# Stepwise replacements in a nanobody against desulfoferrodoxin

Target, desulfoferrodoxin: MEKVVFYRCIHCGNIVEMVNSSGVNVVCCGENMTALVPNTTDASTEKHVPVVEVKDGTVSVKVGSAEHPMTEEHYIQWICLVTDKGVYRRNLKPLSKPEVQFALKDEKPLEVYAYCNLHGLWKADC

Starting nanobody, numbered sequentially along the chain: QVQLQESGGGLVQAGGSLRLSCAASGRTSRVKIMGWFRQAPGKEREFVAAIELIDGDTYDADSVKGRFAISRDNAKNTVYLQMNSLKPEDTAVYYCAAWAGGGVSRDSSLVGYWGQGTQVTVSS

All structures and binding effects described here are computed, not measured.

## Step 1: R27Y/I33H/W99F

With R27Y/I33H/W99F in place, the nanobody is predicted to bind better than the starting design. In CDR1, I33 only grazes target L118, whereas H33 rests against it and hydrogen-bonds to its backbone, as a ring with polar nitrogens can. Binder positions 27 (CDR1) and 99 (CDR3) make no lasting contact before or after. H33 is the likeliest contributor, but its effect is not isolated. This variant becomes the reference, the design on which further replacements are made and judged.

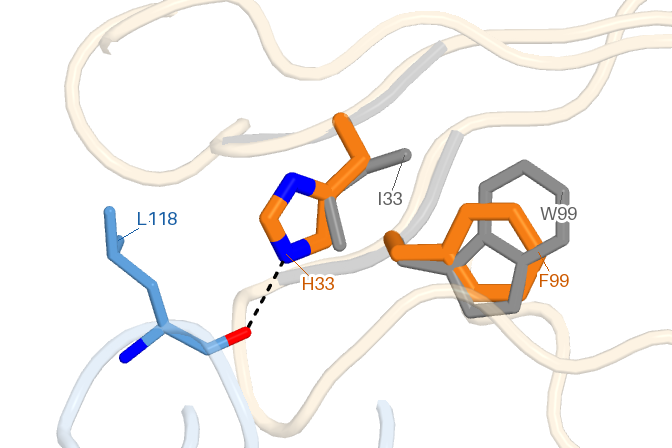
I33H and W99F with target L118, showing old side chains in gray, new ones in orange and the target in blue. Throughout, dashed lines are the polar contacts of just the one model drawn; the text goes by what most predictions agree on, which may be fewer bonds.

## Step 2: D55E/L110G/Y113F

The predicted change in binding for D55E/L110G/Y113F is a large decrease. In the reference, D55 in CDR2 hydrogen-bonds to target H74, while L110 and Y113 in CDR3 lie against target T34 and H11, respectively. The variant cannot be placed reliably on the target, so the cause stays open, and the reference stands.

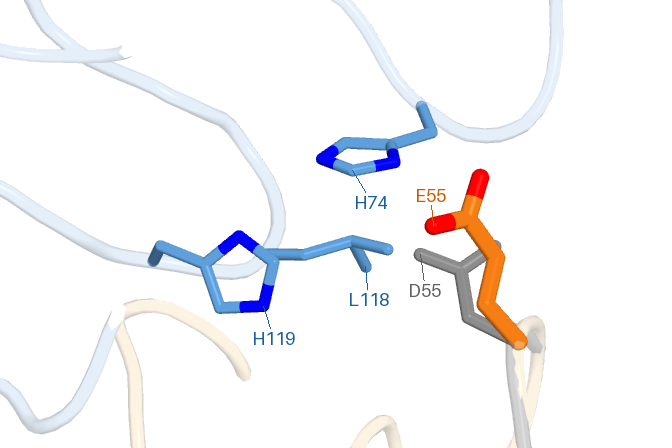
D55E with target H74, L118 and H119.

## Step 3: G101R/G102S/Y113F

The modelled interaction of G101R/G102S/Y113F loses much strength against the reference. Beforehand, binder G101 brushes target R8, N117 and L118, and binder G102 makes a backbone hydrogen bond with target N117. No dependable binding geometry emerges afterwards. Added side chains may crowd this stretch of CDR3, and the replacements are dropped.

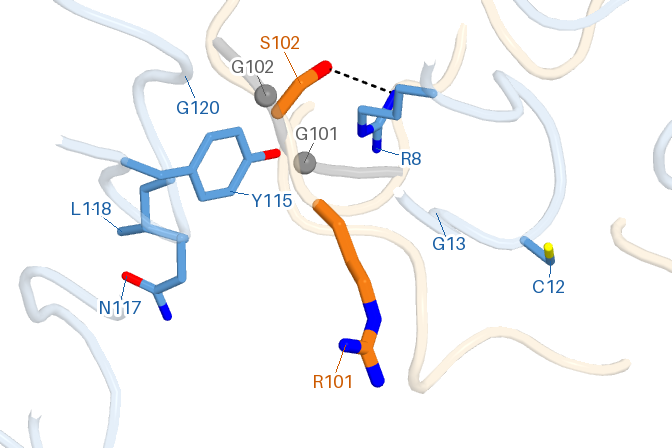
G101R and G102S amid target residues including R8, N117 and L118.

## Step 4: L53P/G101Q/Y113F

On this prediction, L53P/G101Q/Y113F would make binding stronger. The binder shifts, and its Q101 hydrogen-bonds to the backbone of target A35 and V37 while lying against L36. An amide suits exposed backbone because it both donates and accepts hydrogen bonds. Binder F113 trades tyrosine's hydrogen bond to the target H11 backbone for packing against target I10 and E31, and P53 in CDR2 just reaches target L118.

Some contacts go, including that of binder D55 with target H74. All three replacements enter the reference, with the credit undivided.

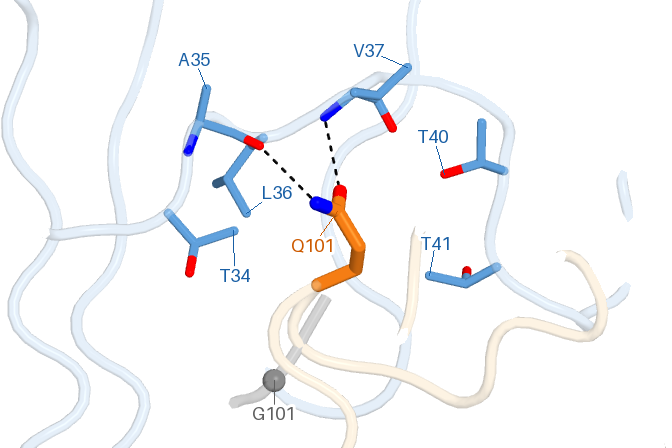
G101Q with target A35, L36, V37 and their neighbours, the old binder overlaid on the new pose.

## Step 5: K32S

The K32S variant, set against the reference, is a stronger predicted binder. K32 in CDR1 has no stable partner, whereas S32 nestles against target I10. Binder Y27 also reaches I10, and binder Y59 gains a hydrogen bond to target H119. Removing a long, charged side chain may let CDR1 settle against hydrophobic I10. S32 is carried forward.

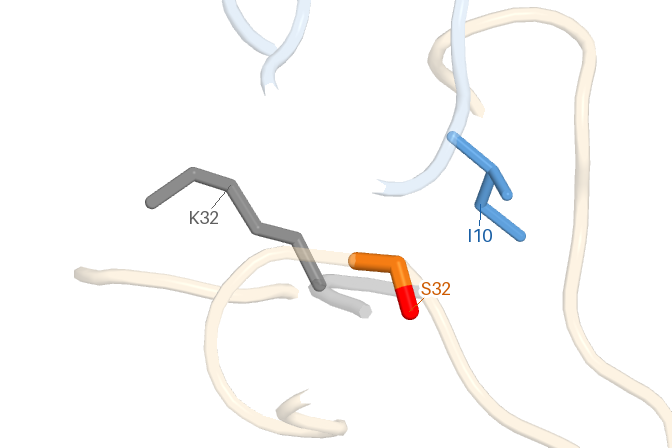
K32S beside target I10.

## Step 6: D55H/V104P

In the D55H/V104P variant, the computed interaction is greatly weakened. Binder H55 gains a hydrogen bond to target H74. However, V104 in CDR3 packs against target D42 and bonds to its backbone, while P104 only skims it. Proline lacks a backbone NH and restricts loop shape, which may explain the loss. CDR1 also lets go of target I10. Neither replacement is kept.

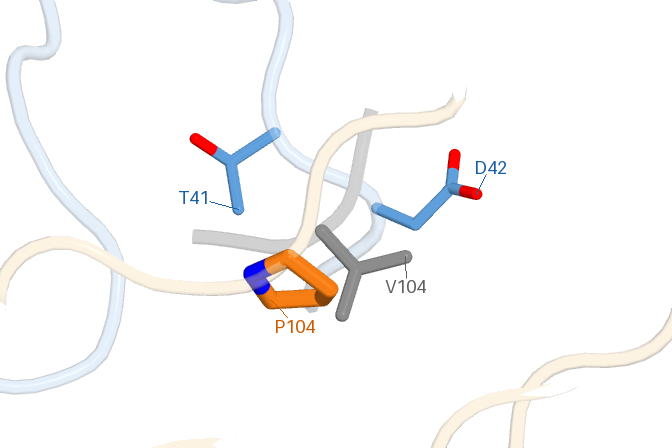
V104P with target T41 and D42.

## Step 7: V31K/S108E/F113Y

With V31K/S108E/F113Y in place, the nanobody is expected to bind worse. Its new charges, K31 in CDR1 and E108 in CDR3, find no steady partner. Binder Y113 keeps the ring's packing and adds a hydrogen bond to target E31, but binder S32 and Y59 lose their links to target I10 and H119. An added hydrogen bond need not mean a net gain, and the reference stays.

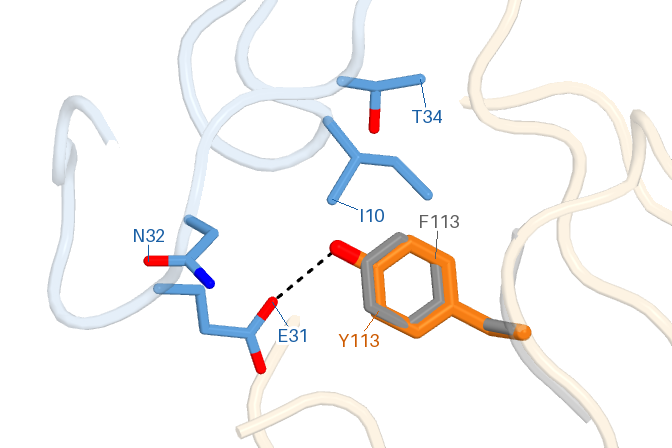
F113Y with target I10, E31, N32 and T34.

## Step 8: V31K/H33I/F113Y

For V31K/H33I/F113Y, the computed change in binding is a decrease. Binder K31 and Y113 behave as in step 7. Restoring I33 removes the hydrogen bond to the target L118 backbone, which a hydrocarbon side chain cannot make, and binder I54 leaves target E73 and L118. This fits a useful role for H33 without proving it. The variant is set aside.

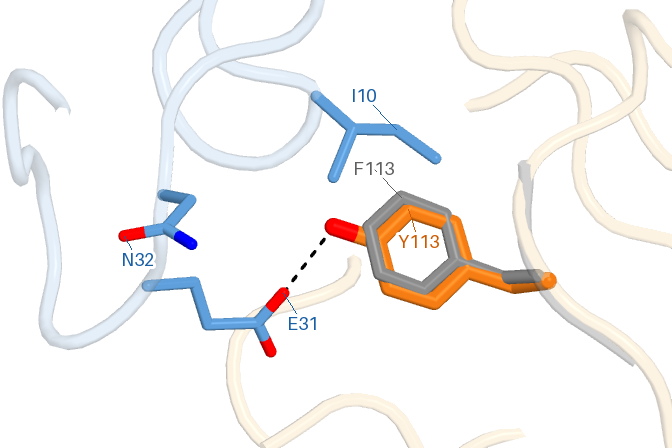
F113Y with target I10, E31 and N32.

## Step 9: Y27R/F99W

The predicted interaction of Y27R/F99W falls far below that of the reference. Binder Y27 lies against target I10 and H11, and binder F99 brushes I10; neither R27 nor W99 holds a contact. The binder shifts and loses the bond from its H33 to target L118. Although these positions looked idle in step 1, at least one now appears to matter, so Y27 and F99 remain.

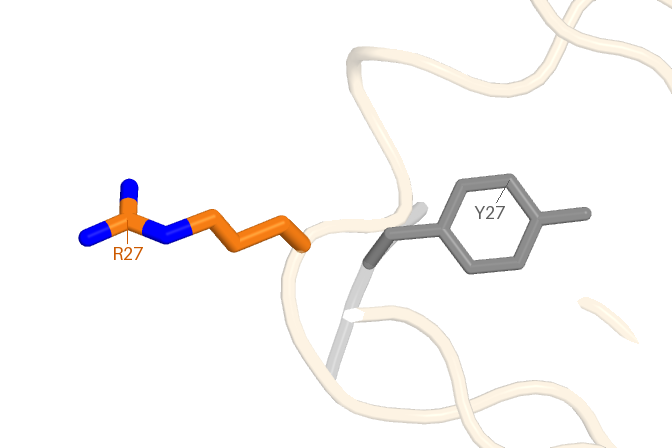
Y27R, with the old binder overlaid on the new pose and no target residue near enough to draw.

## Step 10: G102F

G102F is predicted to make binding much weaker. Binder G102 pairs its backbone with those of target H119 and G120, and with F102 no reliable complex is found. Such a close approach probably depends on glycine's small size or flexibility. G102 is retained.

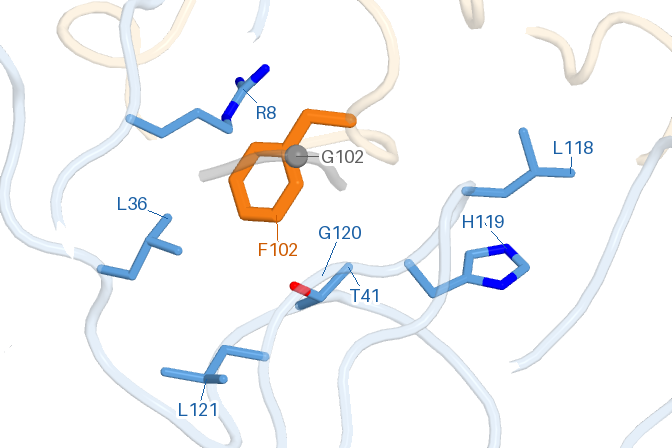
G102F among target residues including R8, H119 and G120.

## Step 11: Y59R/G102Q

Compared with the reference, Y59R/G102Q is a far weaker binder in the model. R59 in CDR2 forms a salt bridge with target D42, and binder Q102 engages target R8, N117, L118 and G120. Yet its backbone bond to target H119 is gone, as is the bond from binder Q101 to target A35. Making room at position 102 may cost more than the new contacts repay, though R59 could share the blame. Both are discarded.

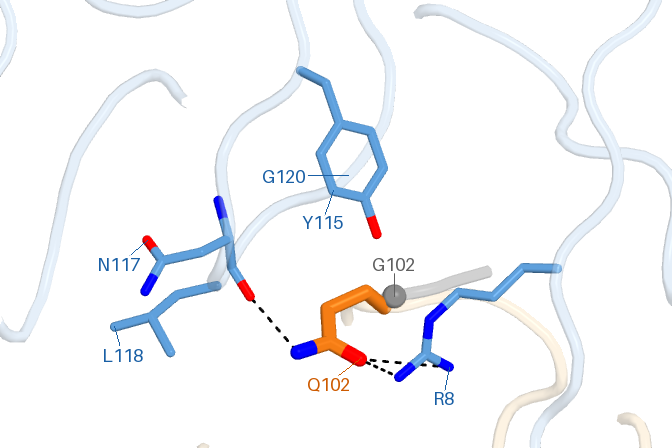
G102Q with target R8, Y115, N117, L118 and G120.

## Step 12: Q101L/F113Y

In the Q101L/F113Y variant, the modelled interaction is sharply weakened. Leucine has no amide to bond with the backbone of target A35 and V37. The binder moves, its Y113 returns to target H11, and its Y27 leaves target I10 and H11. This seems to undo much of the arrangement reached in step 4, and the reference is unchanged.

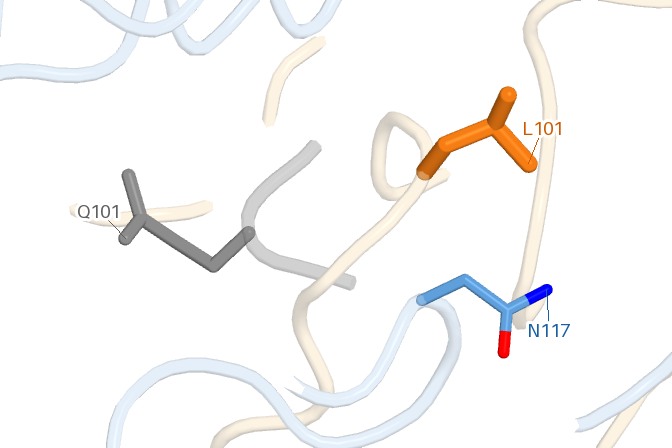
Q101L near target N117, with the old binder superimposed on the new pose.

## Step 13: Y59H/F113M

With Y59H/F113M in place, the nanobody is predicted to bind better. Binder H59 keeps the packing against target D42 and hydrogen-bonds to it instead of target H119. Flexible, nonpolar M113 stays on target I10 but leaves E31.

Binder A100 now packs against target I10 and bonds through its backbone to target R8, while binder Y27 and S32 release I10. The gain may come from either replacement or from the rearrangement around them. Both join the reference.

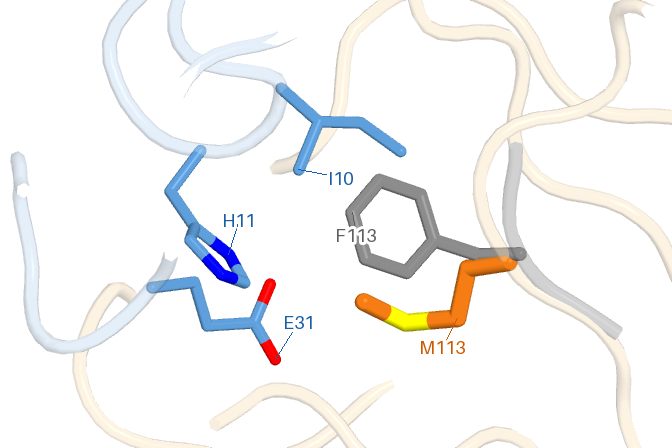
F113M with target I10, H11 and E31.

## Step 14: I54Q

The predicted change in binding for I54Q is essentially none. I54 in CDR2 leans on target E73, whereas Q54 has no lasting contact, which suggests that this packing contributes little. The reference keeps I54.

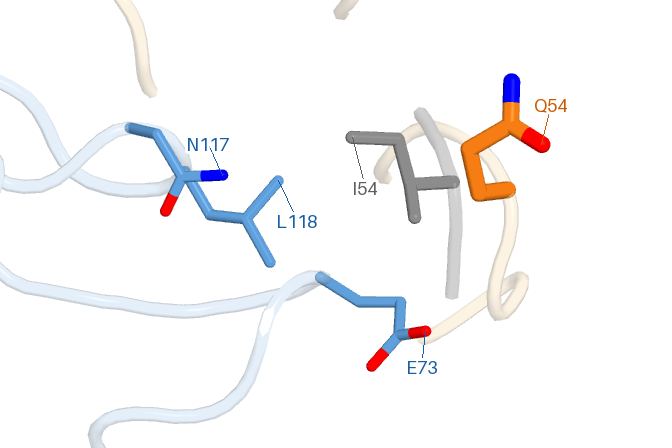
I54Q with target E73, N117 and L118.

## Step 15: G102D/V104M

The computed interaction of G102D/V104M loses a great deal of strength. Binder D102 preserves the backbone pairing and adds a salt bridge to target R8 and a hydrogen bond to target Y115. Meanwhile, binder M104 and H59 no longer pack against target D42, and binder Q101 loses target A35. The contacts alone do not explain so large a drop; loop strain or the cost of burying a charge might. Neither replacement is adopted.

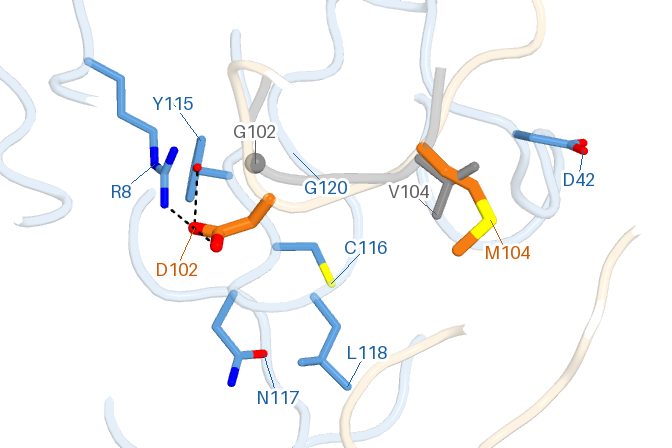
G102D and V104M with target residues including R8, D42 and Y115.

## Step 16: S32W/A98D/R106Y

On this prediction, S32W/A98D/R106Y would make binding far weaker. In the reference, binder S32 and A98 lightly touch target R8 and I10, respectively, and R106 in CDR3 forms a salt bridge with target D42. The variant has no trustworthy placement. Added bulk, a charge near I10 and loss of the salt bridge are all possible causes. The reference holds.

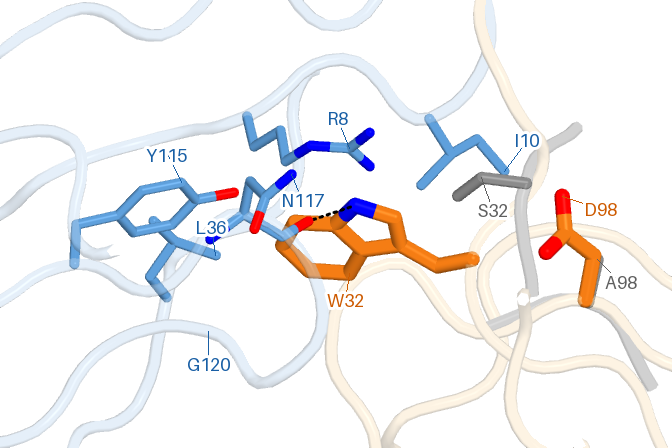
S32W and A98D with target residues including R8, I10 and L36.

## Step 17: T28L/F99Y/Q101L

Set against the reference, T28L/F99Y/Q101L is a much weaker predicted binder. Binder positions 28 and 99 lose only glancing contacts. L101 gives up glutamine's hold on target A35 to V37, and binder packing against target D42 loosens. Together with step 12, this points to Q101, though neither step isolates it. None of the three is kept.

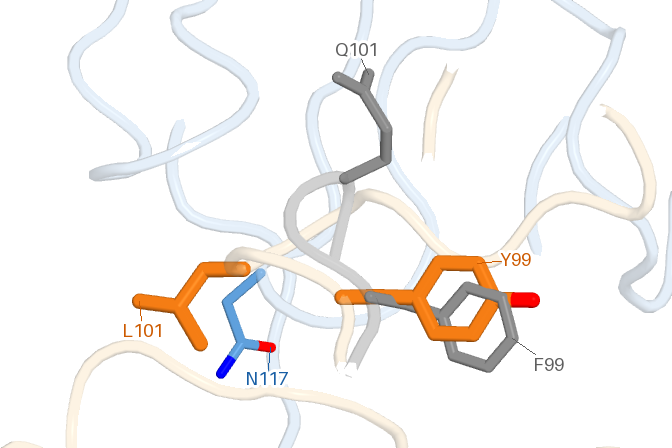
Q101L and F99Y with target N117, the old binder overlaid on the new pose.

## Step 18: H33W/E52Y

In the H33W/E52Y variant, the modelled interaction is weakened. Binder W33 still bonds to the target L118 backbone but no longer packs there. Y52 in CDR2 takes up packing against L118, giving up glutamate's hydrogen bond to target H119. The larger rings may fit less well, despite new CDR1 contacts elsewhere. The reference is retained.

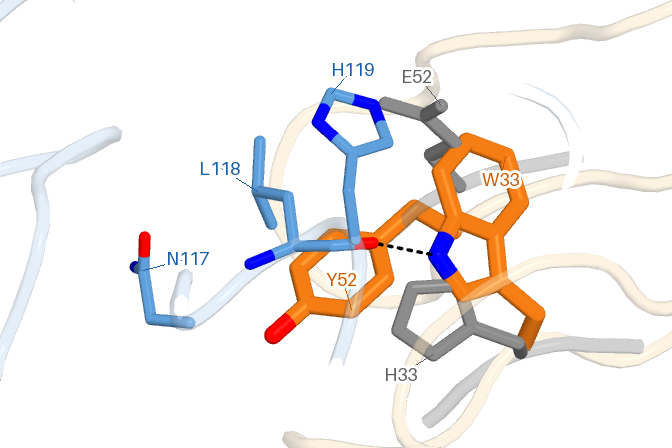
E52Y and H33W with target N117, L118 and H119.

## The resulting design: R27Y/K32S/I33H/L53P/Y59H/W99F/G101Q/Y113M

The best design overall comes from step 13. It has a confidently modelled interface and is predicted to bind far better than the start.

Final sequence: QVQLQESGGGLVQAGGSLRLSCAASGYTSRVSHMGWFRQAPGKEREFVAAIEPIDGDTHDADSVKGRFAISRDNAKNTVYLQMNSLKPEDTAVYYCAAFAQGGVSRDSSLVGMWGQGTQVTVSS

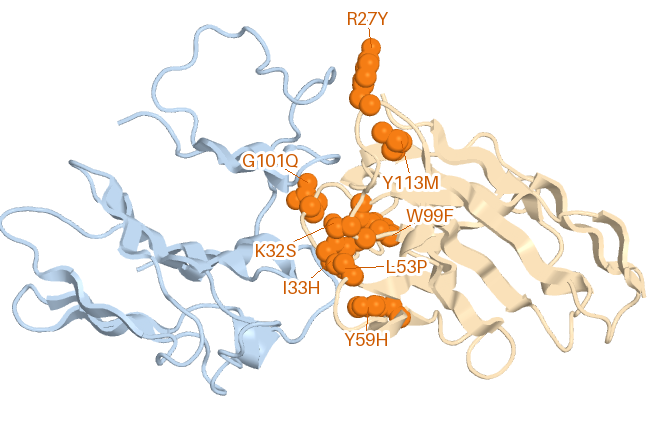
The final complex, with the target in pale blue, the binder in pale orange and side chains that differ from the start as orange spheres.

## What this target wants from a binder

The predictions favor hydrogen bonds to the target's backbone: an amide at binder position 101 for target A35 and V37, glycine at 102 for target H119 and G120, and histidine at 33 for target L118. Around target D42, they favor binder H59, V104 with its backbone free to bond, and positively charged R106. Near target I10, they favor uncharged binder residues: aromatic Y27 and F99, small S32 and nonpolar M113. Most of these preferences are inferred from combined replacements.

The predictions argue against any side chain at binder position 102, even one that adds contacts. They also disfavor variants carrying leucine at 101, proline at 104, or larger aromatic rings at 33 and 52 together. Position 54 appears more tolerant, accepting glutamine with little predicted change.